# Fitting a helical minibinder to RuvC

How can a small protein cover exposed hydrophobic side chains while accommodating the charges and backbone groups among them? That is the problem posed by this largely helical site on RuvC, the nuclease that resolves Holliday junctions.

Target sequence: MRILGIDPGIERTGWAVIDASRGASKALAYDCIMTGRGLPLETRLVTIFTSLRRIIKTHKPRQSAIEKLYFSANVKTALTVGHARGVVLLALALENLPVFHYNPLEIKLAVSGYGRADKSQVKKMVNFLLHLDAQIKIDDVSDALAVALTHAAIKKPE

Starting binder, with 67 residues and three helices: EDAEDRAFEALFDRVEKVLYSDDPDSPKAEAEKEELYAEWKRLRRRQIRRLFRRGGFGELLRRLLRQ

In silico complex, binder last:
Amino acid sequence: MRILGIDPGIERTGWAVIDASRGASKALAYDCIMTGRGLPLETRLVTIFTSLRRIIKTHKPRQSAIEKLYFSANVKTALTVGHARGVVLLALALENLPVFHYNPLEIKLAVSGYGRADKSQVKKMVNFLLHLDAQIKIDDVSDALAVALTHAAIKKPE
Amino acid sequence: EDAEDRAFEALFDRVEKVLYSDDPDSPKAEAEKEELYAEWKRLRRRQIRRLFRRGGFGELLRRLLRQ
Repeated sequence: MRILGIDPGIERTGWAVIDASRGASKALAYDCIMTGRGLPLETRLVTIFTSLRRIIKTHKPRQSAIEKLYFSANVKTALTVGHARGVVLLALALENLPVFHYNPLEIKLAVSGYGRADKSQVKKMVNFLLHLDAQIKIDDVSDALAVALTHAAIKKPE
Repeated sequence: EDAEDRAFEALFDRVEKVLYSDDPDSPKAEAEKEELYAEWKRLRRRQIRRLFRRGGFGELLRRLLRQ
């Protein structure tokens, strides 16, 4: 089963498609959707929307996973993430892709096994579990891969 | 609990070493990865059982205990 993991953001939206077959999960594709800071917000939102729909049509995931939104002390950051998240959810809904939500503790436990794991330790386990080169583009897509792996751990076929 | 923390930290250090090894695809590195994966599953199961016993119920915890 192919799972699409997404880490929404206006400037950078991380995405990853993994194949959650029996045994080990495999990363099929991953990257970031990038938007320029000099562009109008609505243009950046269109870019995220159209790019995500293209990714879905190309890779044909069966389910999607996204991290639950937390309020930040920084209201500006919360609003910009909220805009990107809304556009991501719209794209998933229009493509009839079921959406599953996970909180940070669930992700840490599924990927690292350790609720006190720091971000670097979670990234290392993502690379380890998916057999990824530790040097490649992990900073921006690691969260998308992590949430996809979390969903794979719950939805694994018996 | 301090013993579990040390075990996870040691595991993460070993994972880092194998990921950054000179030949991460060698038979020796592949054998180490398999050993690390098995150890990680044992540690995760123990940690999740502790959380489960302390009333930390959830769909994720139930699912992970079956692995």

All structures and effects on binding described here are predicted by computation, and none is measured in a laboratory. Each mutant is made from and compared with the reference, the best design so far, which is initially the starting binder.

## 1. What does L36W/R44K do in helix 2?

It ranks worse. W36 keeps the leucine's contact with target F128 and adds M125, while K44 stays against target G113 but loses the arginine's hydrogen bond to the A110 backbone. The shorter lysine may not reach that backbone, or tryptophan may crowd helix 1, which loses some packing. The two effects cannot be separated.

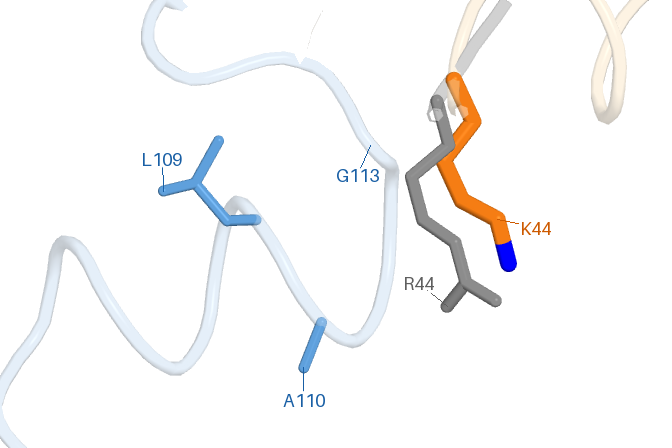
R44K is shown with the old side chain in gray, the new one in orange, and target L109, A110 and G113 in blue. The close-ups each come from a single predicted structure, whose polar contacts are dashed; the discussion ignores those that don't recur across predictions.

## 2. How does L36Y/L60I fare?

The pair is predicted to be strongly deleterious. In the reference, L36 rests on target F128, and L60 in helix 3 on target E106 and I154. The mutant cannot be placed reliably, so a poorly accommodated hydroxyl or an awkwardly branched isoleucine is only a guess.

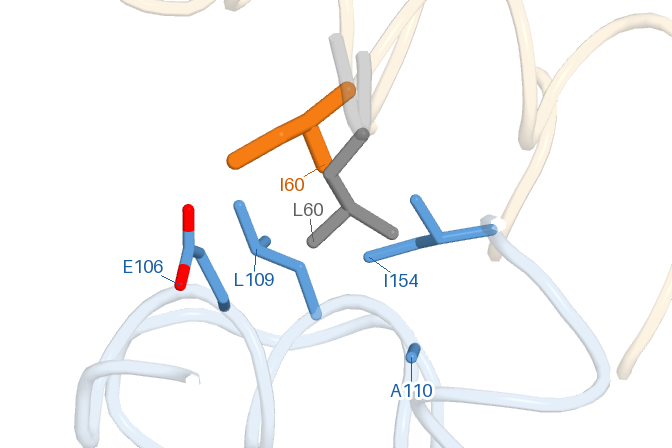
L60I is shown near target E106, L109, A110 and I154.

## 3. What happens with L19Y/L61R?

This mutant ranks far worse. L19 in helix 1 lies against target K124 and N127, whereas L61 in helix 3 only grazes target L109. Both replacements are larger and more polar, but without a trustworthy model of the complex, neither can be singled out.

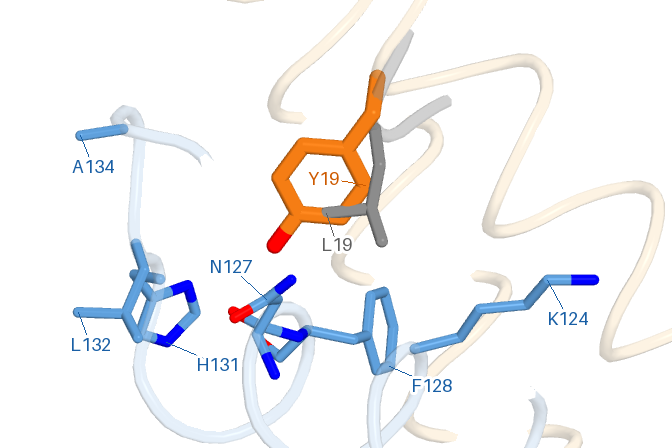
L19Y appears beside target K124, N127 and F128.

## 4. What is the effect of F12R/L19M/Y37F?

It is predicted to diminish binding sharply. F12 in helix 1 normally sits among target S112, Y114, Q121 and M125, and Y37 in helix 2 covers target F128 and L129. Burying a charge at position 12 could be costly, although no dependable arrangement emerges and the other mutations may contribute.

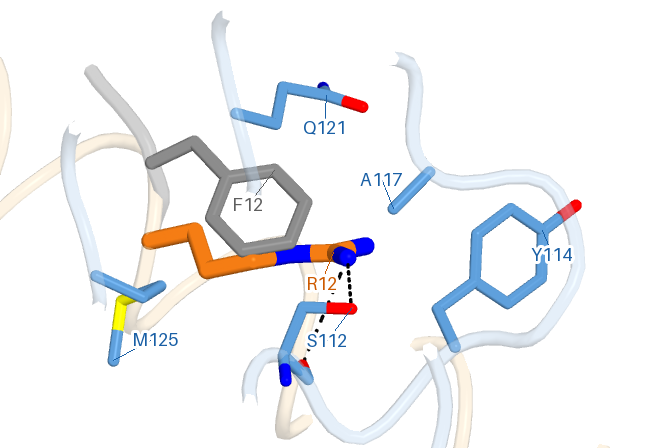
F12R is drawn among target S112, Y114, Q121 and M125.

## 5. Does R63S matter in helix 3?

It is predicted to be neutral and is not kept. Serine still touches target I154 but gives up the arginine's hydrogen bond to that residue's backbone, suggesting that this bond adds little.

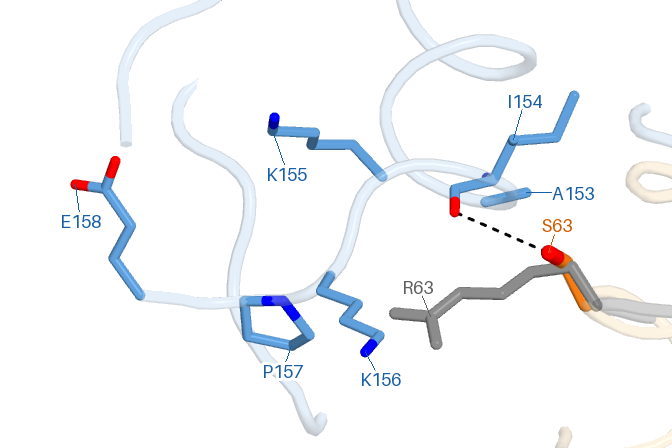
R63S is shown along the target stretch from A153 to E158.

## 6. What does the charge reversal E59K do?

It ranks about the same, and the reference stands. Neither side chain at this helix 3 position makes lasting contact with RuvC, which probably explains the indifference.

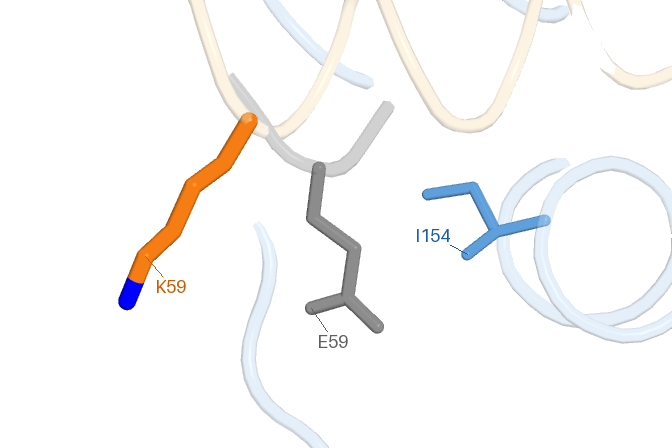
E59K appears with target I154.

## 7. How does F12L compare?

It ranks worse. Leucine keeps the contacts with target Q121 and M125 but loses S112 and Y114, and neighboring binder contacts shift. Hydrophobicity alone seems insufficient here: the broad ring apparently bridges the target's loop and helix better.

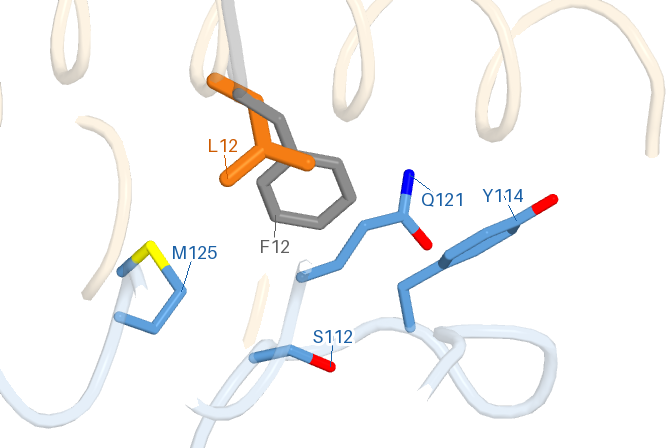
F12L is shown among target S112, Y114, Q121 and M125.

## 8. What comes of F8W/L19V/Y20A in helix 1?

The combination is predicted to be damaging. W8 touches target G113 and Y114, as phenylalanine does. V19 trades target K124 and N127 for F128, and A20 loses the tyrosine's contact with target A134. Shrinking positions 19 and 20 may leave this patch poorly covered, though W8 could share the blame.

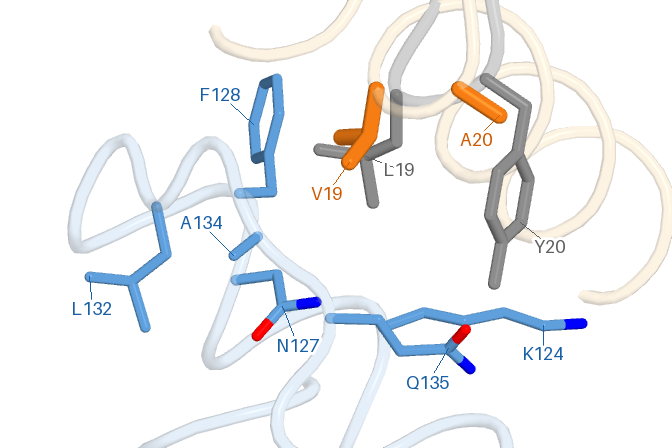
L19V and Y20A are drawn near target K124, N127, F128 and A134.

## 9. Where does Y20V/R44N rank?

It ranks far worse. The shorter side chains might forfeit both Y20's contact with target A134 and R44's hydrogen bond to the target A110 backbone. The modelled complex is too uncertain to confirm either loss.

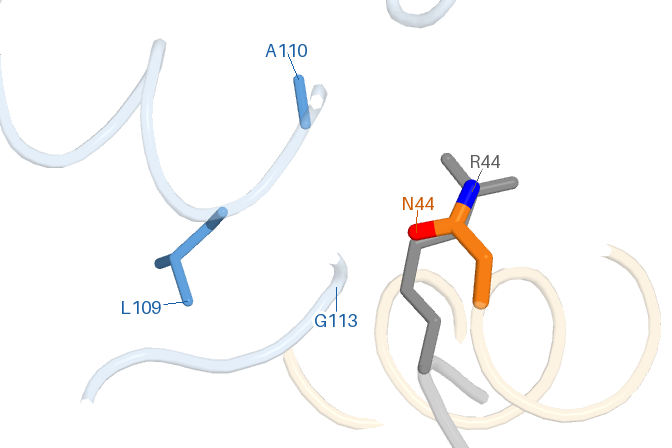
R44N appears beside target L109, A110 and G113.

## 10. What about F8H/F12Y/R63W?

These mutations are predicted to be highly damaging together. They make the rings facing target Y114 more polar and put a bulky indole in place of the arginine beside target I154. No reliable placement results, so contacts cannot identify the cause.

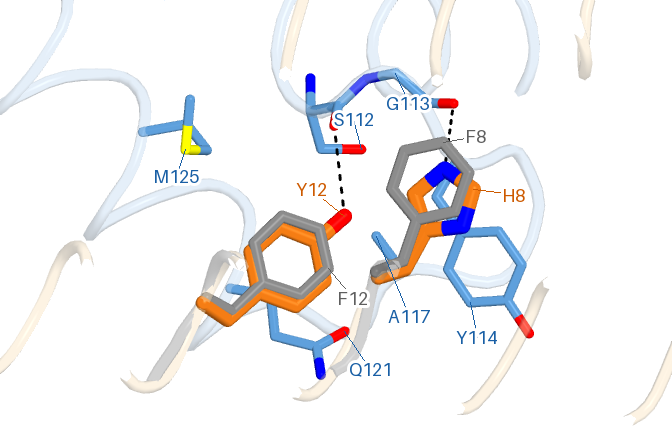
F12Y and F8H are shown with target S112, G113, Y114, Q121 and M125.

## 11. How does F12Y/R66H behave?

The pair is predicted to diminish binding. Y12 gains a hydrogen bond to the target S112 backbone but, like leucine, loses packing against S112 and Y114. Binder L19 also parts from target K124 and N127. R66 only brushes target E158, and H66 has no stable partner, so the new hydroxyl is the likelier cause, although it is not isolated.

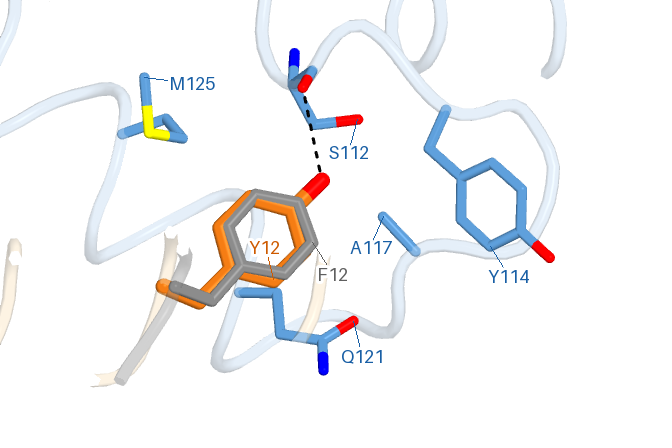
F12Y is drawn among target S112, Y114, Q121 and M125.

## 12. What does L60F do in helix 3?

It is predicted to boost binding and becomes the reference. Phenylalanine retains the contacts with target E106 and I154 and also reaches Y102 and T150. The ring appears to fill space that leucine leaves open, and that the similarly sized isoleucine of mutant 2 would probably leave open too.

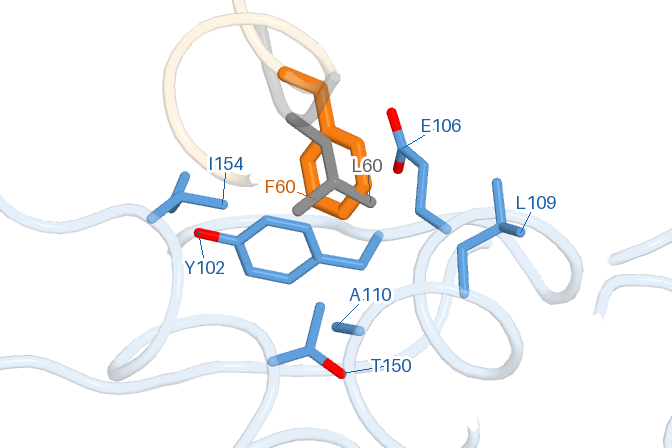
L60F is shown among target Y102, E106, T150 and I154.

## 13. Does R66E change anything?

It is predicted to be tolerated, with no clear gain, and is not carried forward. Neither residue engages the target steadily from this end of helix 3, so the charge seems unimportant.

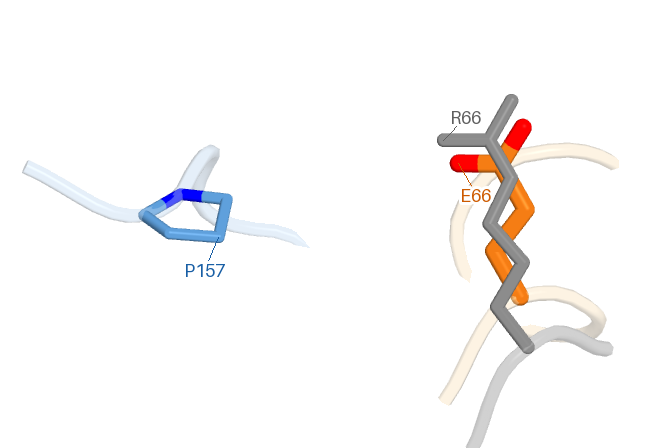
R66E appears with target P157.

## 14. What does E1M/Q67N do at the termini?

This mutant ranks better and becomes the reference. Position 1 has no persistent partner before or after. N67, like glutamine, touches target A153 and hydrogen-bonds to its backbone, while binder L19 loses target N127. These contacts do not explain the gain.

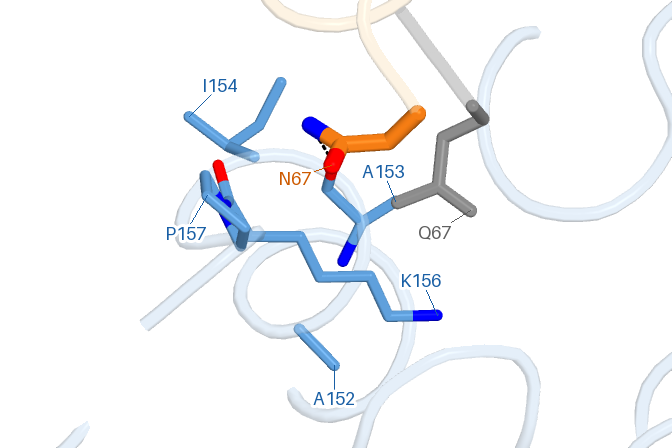
Q67N is drawn near target A153, I154 and K156.

## 15. How does F8L/E16G/A38R fare?

It is predicted to be beneficial, and all three mutations are kept. L8 holds on to target Y114 but releases G113, G16 gives up the glutamate's salt bridge to target K124, and position 38 stays off the interface.

Elsewhere, binder E9 gains packing and a hydrogen bond with target Y114 as binder D5 loses its own bond there. Binder W40 adds target V111, while binder V15 loses target M125. The smaller L8 may let helix 1 settle differently against the loop, but no single mutation can be credited.

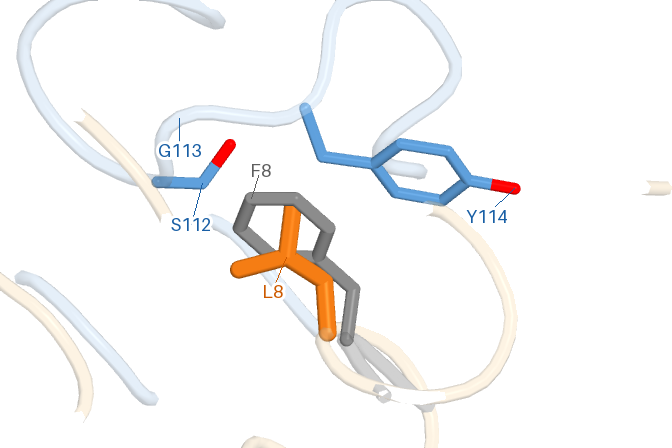
F8L is shown beside target S112, G113 and Y114.

## 16. What follows from Y20E/L64V?

The pair is predicted to be deleterious, so the reference stays. E20 loses the tyrosine's contact with target A134. In helix 3, L64 nestles against target L109, A110 and I154, whereas the shorter valine merely skims A153 and I154. Either loss of packing could account for the decline.

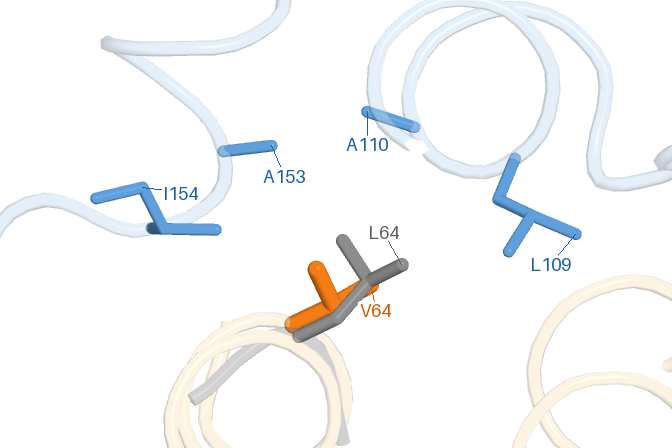
L64V appears with target L109, A110, A153 and I154.

## Which design leads overall?

Mutant 15 does. It carries E1M/F8L/E16G/A38R/L60F/Q67N, ranks far better than the start and has a confidently predicted interface.

Final sequence: MDAEDRALEALFDRVGKVLYSDDPDSPKAEAEKEELYREWKRLRRRQIRRLFRRGGFGEFLRRLLRN

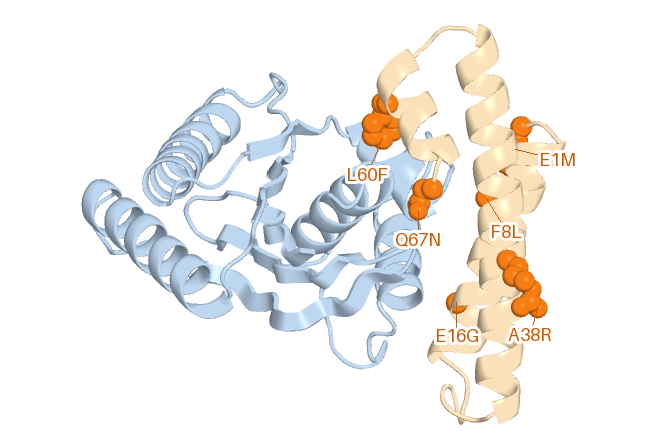
The final complex shows the target in pale blue and the binder in pale orange, with side chains that differ from the start as orange spheres.

## What does RuvC want from a binder?

The predictions favor phenylalanine at binder positions 12 and 60, the choices best supported by single mutations. F12 spans target Y114 and M125, while F60 reaches target Y102, T150 and I154.

Combined mutations suggest, less firmly, keeping binder L19 and L36 by target F128, Y20 on target A134, L64 against target L109 and A110, and the long hydrogen-bond donor R44 at the target A110 backbone. Binder W40, lying over target M125 and L129, looks central but is never varied.

Charge seems to matter little at binder positions 59, 63 and 66, and the salt bridge from position 16 can be lost, at least alongside F8L/A38R. The predictions instead argue against a smaller or more polar residue at position 12 and, tentatively, against bulky aromatics at 36 or shorter side chains at 20, 44 and 64.